Researcher: The target is a helix-turn-helix protein from Burkholderiales: MLLNFTITPTRLIDLAKYKSGMELQEMAQELGYDKTRITKLKNGKCALTPTEVKYYADKAGLPFEQTICELELWKNPAAAKVWGVELSAANP

The starting nanobody, numbered sequentially, is: EVQLVESGGGLVQAGESLRLSCAASGSLAAFSSVGWYRQPPGKQREGVAAIFSDGTIFYAESVKGRFAISKANAKNTVYLQMNSLRPEDTAVYYCKVSLNDVGYWGQGTQVTVSS

This is the structural model for those sequences.
Amino acid sequence: MLLNFTITPTRLIDLAKYKSGMELQEMAQELGYDKTRITKLKNGKCALTPTEVKYYADKAGLPFEQTICELELWKNPAAAKVWGVELSAANP
Amino acid sequence: EVQLVESGGGLVQAGESLRLSCAASGSLAAFSSVGWYRQPPGKQREGVAAIFSDGTIFYAESVKGRFAISKANAKNTVYLQMNSLRPEDTAVYYCKVSLNDVGYWGQGTQVTVSS
């Protein structure tokens, strides 16, 4: 499976907003989150929980397992070595 | 409250172009996103193009290379340039903007592309 480093938390949320036509507040309310979490998500400075990744990936039409792995590799590229994933396979 | 008025729709032949306009009552610079959606006959509404405040632009795969979204902040207007139109582009086109985490939708403008 090829992995791609281009997804970020902000881009995932924006793609979810675009694909669904929903606002972040509407999506966060479906998750049961309050205004404090919504503000942190808007700033793009907090890591997404696995539940959030699943939710936003579904809204964005992206596969959950690939998305959560790509976000982890974006945050910590060394994780590819631990997982035994070949990063060079994303280039062919 | 933001009010949006779409214009520029109509009947055209395949291969022709149209430019849609969406005039907003608020300042475009204040919107976190602006975009266009469409609802083809008998189908669900789908995203066409959007601009986010960080400059990120999304297009539906079916319109990439043919459609271009833009905005003119001085005129508070969002545009959709639609080139090389195809019959499958026939739909009601809606403008959408986001302000303070609230989405506002226009009433839609019909685009019909005949073969």

Modeller: All structures and outcomes here are model predictions, so experiments might show different effects on binding.

Researcher: What does Asp101Asn do in the nanobody's CDR3?

Modeller: It ranks worse. Asp101 rests against target Lys42 and forms a salt bridge with it, while the Asn variant has no reliable pose. Asn keeps the shape but lacks the negative charge, which probably matters here.

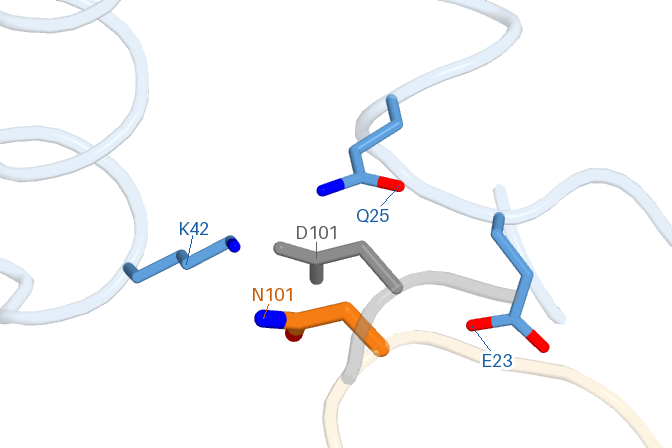
Asp101Asn near target Glu23, Gln25 and Lys42, with the old side chain gray, the new one orange and target residues blue. Throughout, dashed lines are the polar contacts of just the one model drawn; the description keeps to bonds found in a majority of the models.

Researcher: And Phe52Met, in CDR2?

Modeller: It is predicted to be harmless, with no real gain, so Phe stays. Phe52 lies against target Asp14, Lys17 and Tyr18. The flexible Met keeps Asp14 and Tyr18, suggesting that the ring is dispensable.

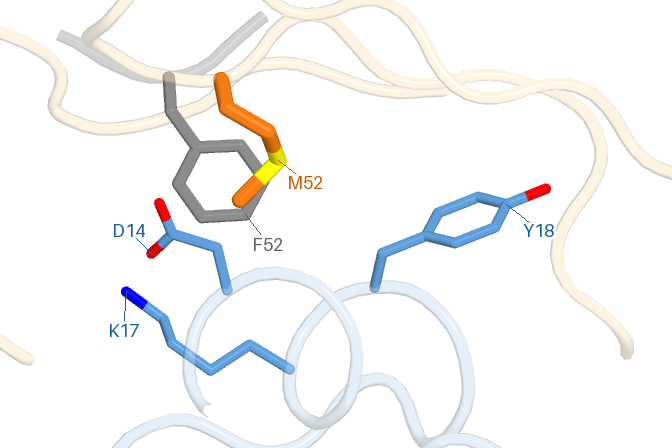
Phe52Met with target Asp14, Lys17 and Tyr18.

Researcher: What about a charge there, Phe52Asp?

Modeller: The ranking hardly moves. Asp52 touches only target Tyr18. Elsewhere, binder Asp54 is no longer close to the like-charged target Asp14, and binder Asp101 switches its salt bridge from target Lys42 to Lys35. Losses and gains may cancel.

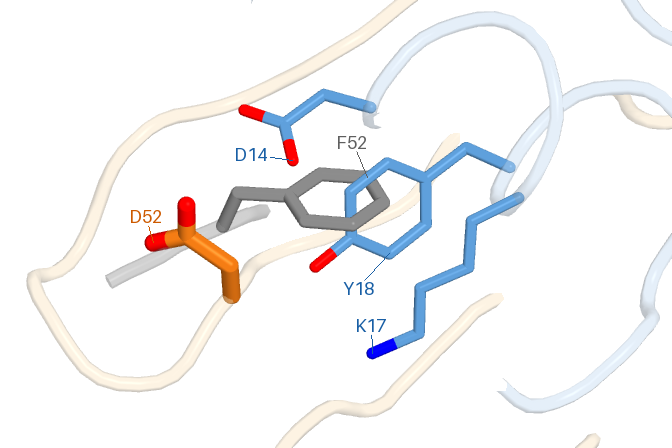
Phe52Asp with target Asp14, Lys17 and Tyr18.

Researcher: How do Phe52Trp, Ser98Asn and Asp101Ser fare together?

Modeller: They rank far lower, with no dependable pose. CDR3's Ser98 ordinarily hydrogen-bonds to target Glu23, and Ser101 cannot form a salt bridge, but no single mutation can be blamed.

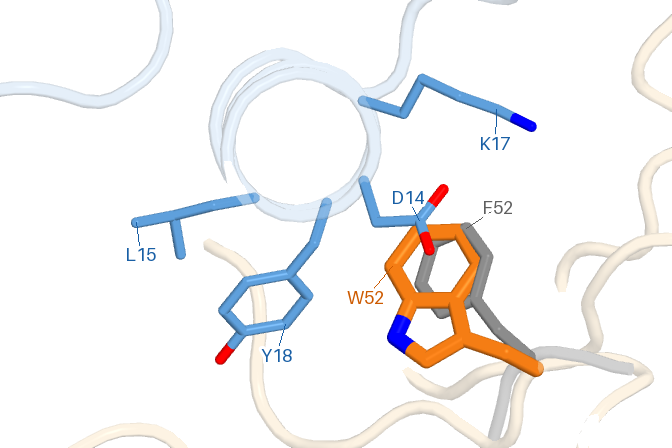
Phe52Trp, laid onto the earlier design's pose, with target Asp14, Leu15, Lys17 and Tyr18.

Researcher: What happens with Asp101Leu alone?

Modeller: Predicted affinity is lower, and the complex becomes uncertain. Leu could lie along target Lys42 but cannot pair with its charge, which again points to a need for the acid.

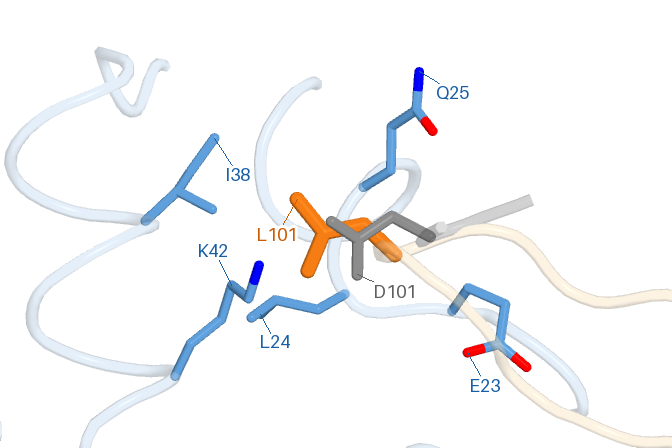
Asp101Leu with target Glu23, Leu24, Gln25, Ile38 and Lys42.

Researcher: Suppose the ring is trimmed away, with Phe52Ala?

Modeller: That ranks about level. Ala52 touches only target Tyr18, which binder Ser33 now reaches too, and binder Trp105 meets target Gly21. Binder Asp54 and Phe58 leave target Asp14, and binder Ala60 loses its backbone hydrogen bond to target Tyr18. The interface seems able to resettle, and the working design is unchanged.

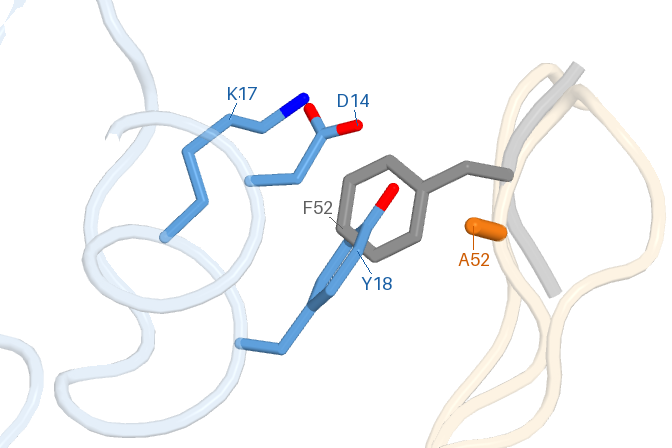
Phe52Ala with target Asp14, Lys17 and Tyr18.

Researcher: Take Phe58Tyr, Asp101Asn and Gly103Pro together.

Modeller: They are predicted to be very harmful. CDR2's Phe58 normally covers target Asp14, Leu15 and Tyr18, and CDR3's Gly103 grazes target Glu23. This candidate cannot be placed reliably. Asn101 already ranks worse alone, and the added hydroxyl or rigid proline may compound that.

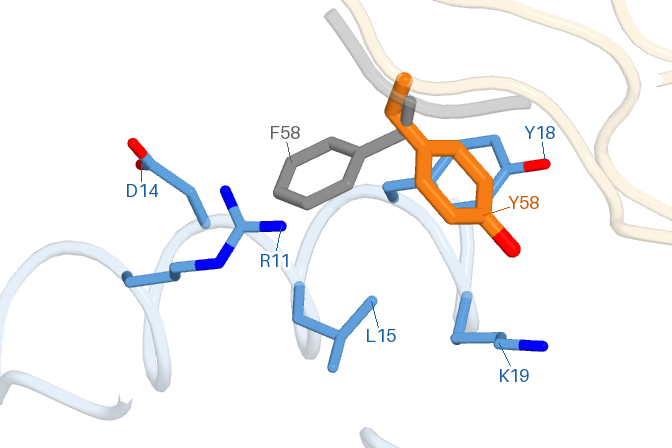
Phe58Tyr, laid onto the earlier design's pose, with target Arg11, Asp14, Leu15, Tyr18 and Lys19.

Researcher: And Ser32Val, Tyr59Phe and Ser98Glu?

Modeller: This candidate ranks much worse and has no settled pose. CDR1's Ser32 only brushes target Lys17, as CDR2's Tyr59 does target Tyr18. Glu98 would put an acid beside target Glu23, so repulsion is plausible, though its effect isn't isolated.

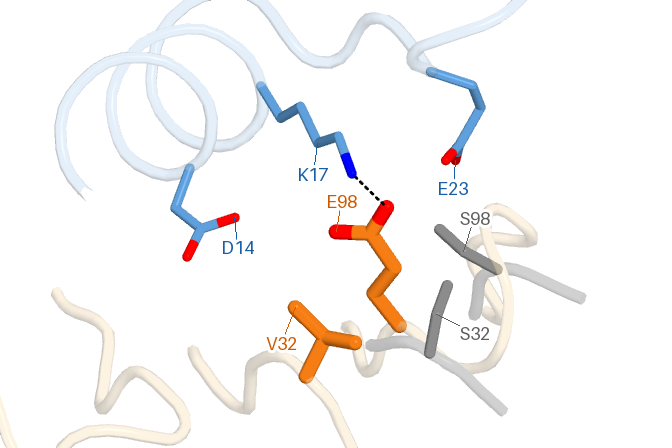
Ser98Glu and Ser32Val with target Asp14, Lys17 and Glu23.

Researcher: What about Ala50Ile, Ser98Phe and Gly103Arg?

Modeller: The set is predicted to weaken binding greatly. CDR2's Ala50 sits against target Tyr18, and the other two positions face target Glu23. All gain bulk, so crowding is possible, but there is no trustworthy structure to show it.

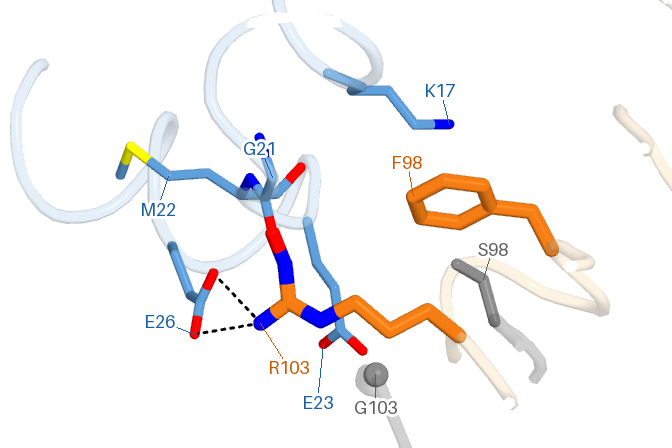
Gly103Arg and Ser98Phe with target Lys17, Gly21, Met22, Glu23 and Glu26.

Researcher: Does Val102Arg, in CDR3, change anything?

Modeller: Predicted affinity is about the same, so Val stays. Both side chains merely skim target Glu23. Despite the opposite charges, no salt bridge appears.

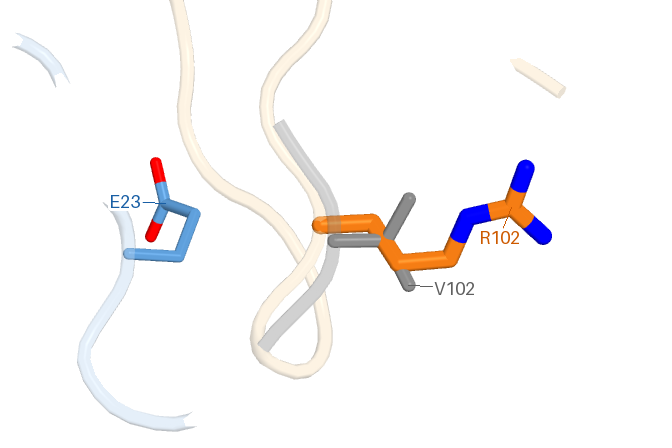
Val102Arg with target Glu23.

Researcher: How about Tyr59Trp, Asp101Gln and Gly103Asn?

Modeller: Together they rank far lower, and the binding mode is unresolved. Gln101 lacks the charge that pairs with target Lys42, while the other mutations enlarge residues that scarcely reach target Tyr18 and Glu23. Their effects cannot be separated.

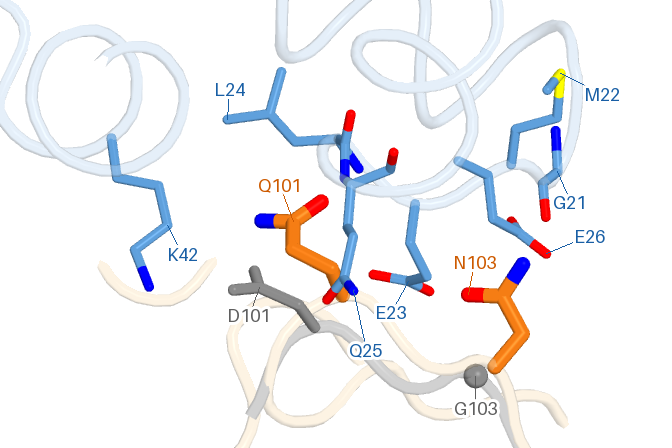
Asp101Gln and Gly103Asn, laid onto the earlier design's pose, with target Gly21 through Glu26 and Lys42.

Researcher: And Gly103Ser by itself?

Modeller: It is predicted to be harmful, leaving the pose in doubt. Glycine's faint contact with target Glu23 doesn't explain that. Perhaps the loop needs its backbone freedom, or has no room for a side chain.

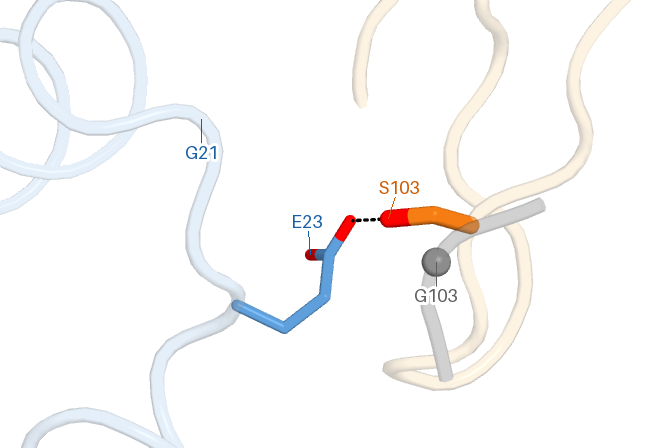
Gly103Ser with target Gly21 and Glu23.

Researcher: What does Ser33Asp do in CDR1?

Modeller: It ranks better and becomes the working design. Ser33 has no lasting contact with the target, whereas Asp33 lies against target Lys17 and forms a salt bridge. The gain likely comes from giving that lysine an oppositely charged partner.

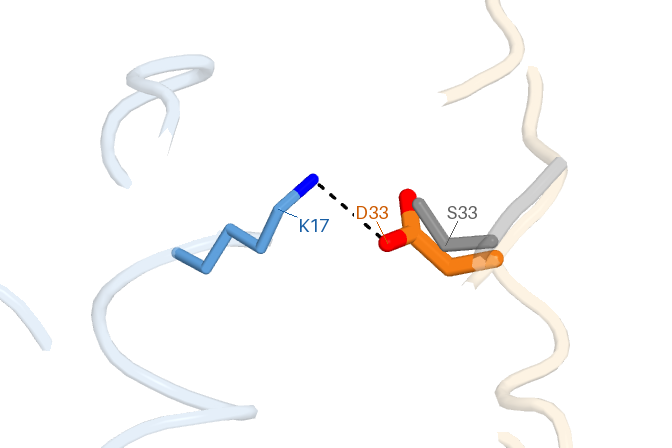
Ser33Asp with target Lys17.

Researcher: On that background, what about Gly103Leu?

Modeller: Predicted affinity is much lower, and no convincing pose emerges near target Glu23. With both polar Ser and hydrophobic Leu ranking below glycine, space or backbone shape seems the likelier constraint than polarity.

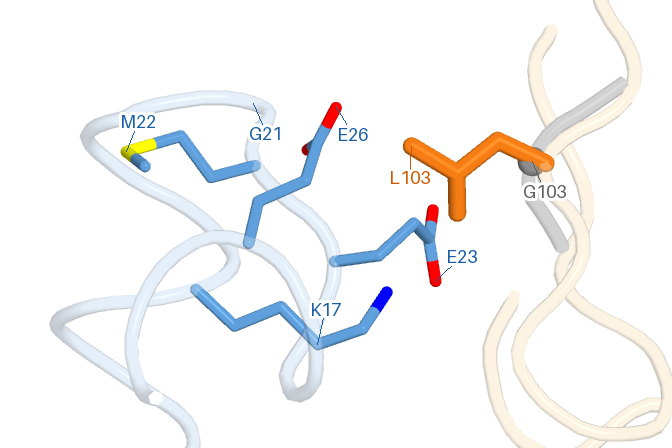
Gly103Leu, laid onto the earlier design's pose, with target Lys17, Gly21, Met22, Glu23 and Glu26.

Researcher: And Thr56Glu, in CDR2?

Modeller: It ranks worse. Thr56 hardly reaches target Arg11, and Glu56 makes a salt bridge with it, so the contacts don't explain the result. A new charge pair does not guarantee a gain.

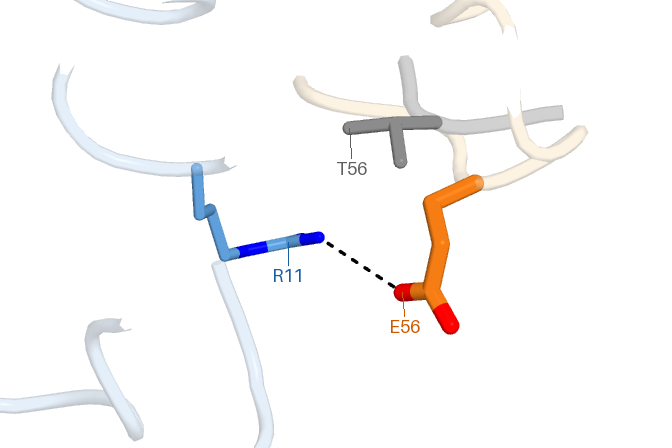
Thr56Glu with target Arg11.

Researcher: What of Phe52Leu, Phe58Met and Asp101Glu?

Modeller: The combination is predicted to weaken binding, and its placement is unclear. It removes the rings lying on target Asp14 and Tyr18 and lengthens Asp101, which in the working design rests on target Lys35. Position 52 has been tolerant, so the other mutations are more suspect, though neither is isolated.

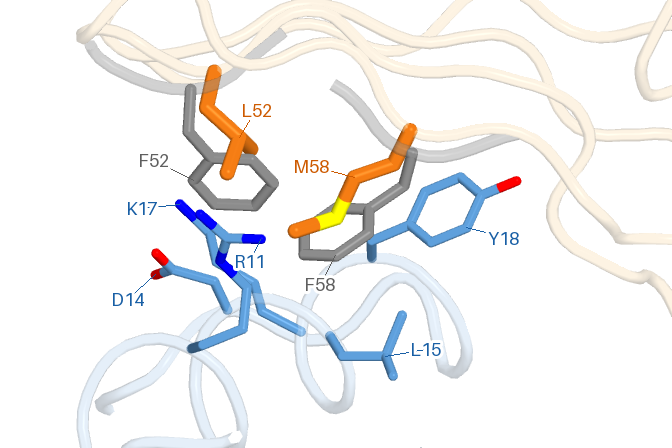
Phe58Met and Phe52Leu with target Arg11, Asp14, Leu15, Lys17 and Tyr18.

Researcher: How does Asp101Asn fare with Asp33 present?

Modeller: It again ranks lower. Asp101 contacts target Lys35, while Asn101 contacts target Lys42. Neither forms a salt bridge here, so the acid's advantage may be a broader attraction to these lysines.

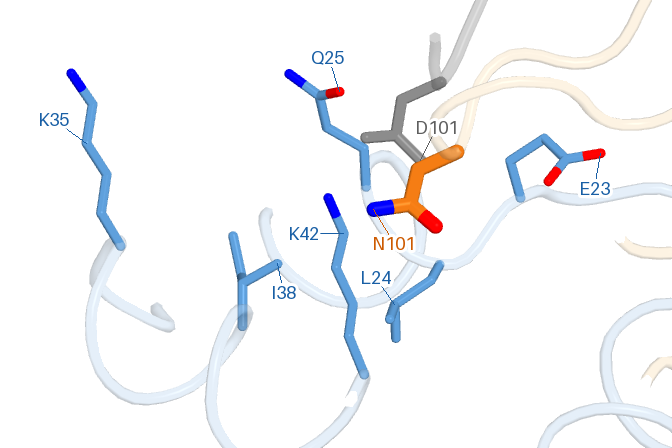
Asp101Asn with target Glu23, Leu24, Gln25, Lys35, Ile38 and Lys42.

Researcher: What about Ala30Arg, Phe52Met and Ser98Ala?

Modeller: This candidate ranks higher, and all three mutations enter the working design. CDR1's position 30 makes no steady target contact before or after. Met52 keeps target Asp14 and Lys17 but loses Tyr18. Ala98 trades serine's hydrogen bonds to target Lys17 and Glu23 for packing against Glu23.

Binder Lys96 now also leans on target Glu23, and binder Asp101 on target Leu24, although binder Asp33 comes near Glu23's like charge. Closer CDR3 packing may help, but no one mutation can take the credit.

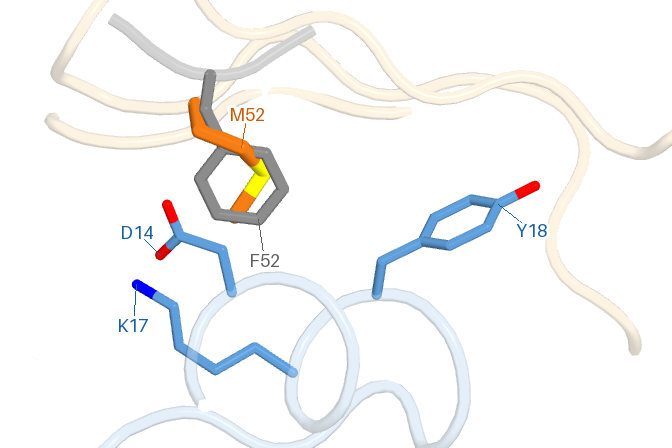
Phe52Met with target Asp14, Lys17 and Tyr18.

Researcher: And Asp54Ser, in CDR2?

Modeller: It is predicted to strengthen binding and is kept. Asp54 sits close to target Asp14, acid against acid. Ser54 hydrogen-bonds to it instead, probably turning a repulsion into an attraction. Binder Asp33 also gains packing against target Glu23.

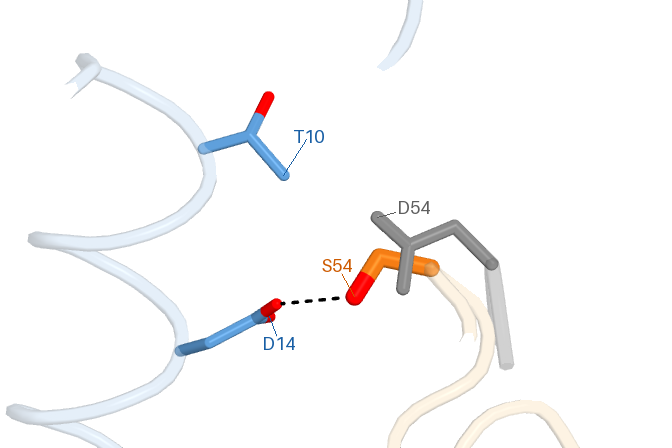
Asp54Ser with target Thr10 and Asp14.

Researcher: Which design is best overall?

Modeller: The one carrying Ala30Arg, Ser33Asp, Phe52Met, Asp54Ser and Ser98Ala. It ranks far better than the start, with a moderately confident predicted interface.

Its sequence is: EVQLVESGGGLVQAGESLRLSCAASGSLARFSDVGWYRQPPGKQREGVAAIMSSGTIFYAESVKGRFAISKANAKNTVYLQMNSLRPEDTAVYYCKVALNDVGYWGQGTQVTVSS

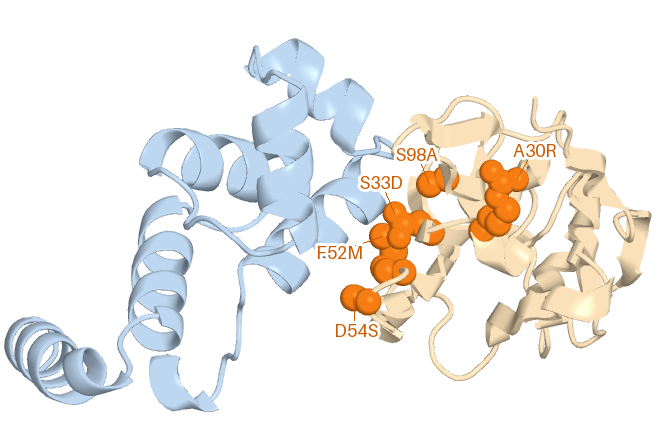
The final complex, with the target pale blue, the binder pale orange and side chains that differ from the start as orange spheres.

Researcher: What does this target want from a binder?

Modeller: The predictions favor a close fit around the target's helical Tyr18. Binder Ala50 and Phe58 pack against it, and framework Tyr37, Val48 and Ala60 hydrogen-bond to it through backbone atoms on one side or the other. Binder Tyr37 and Trp105 cover target Gly21 in the adjoining loop.

Around that core, they favor matched charges: binder Asp33 for target Lys17, Lys96 for target Glu23, and Asp101 for target Lys42. In the final design, Asp101 also packs against target Leu24 and Gln25 and shares a backbone hydrogen bond with Gln25. Facing target Asp14, position 54 does better with a neutral hydrogen-bond donor than an acid.

Binder position 52 accepts varied side chains, and small ones look safest at 98, though that evidence comes only from combinations. The predictions argue against neutralizing Asp101, giving Gly103 a side chain, or placing Glu at 56, even with its salt bridge to target Arg11.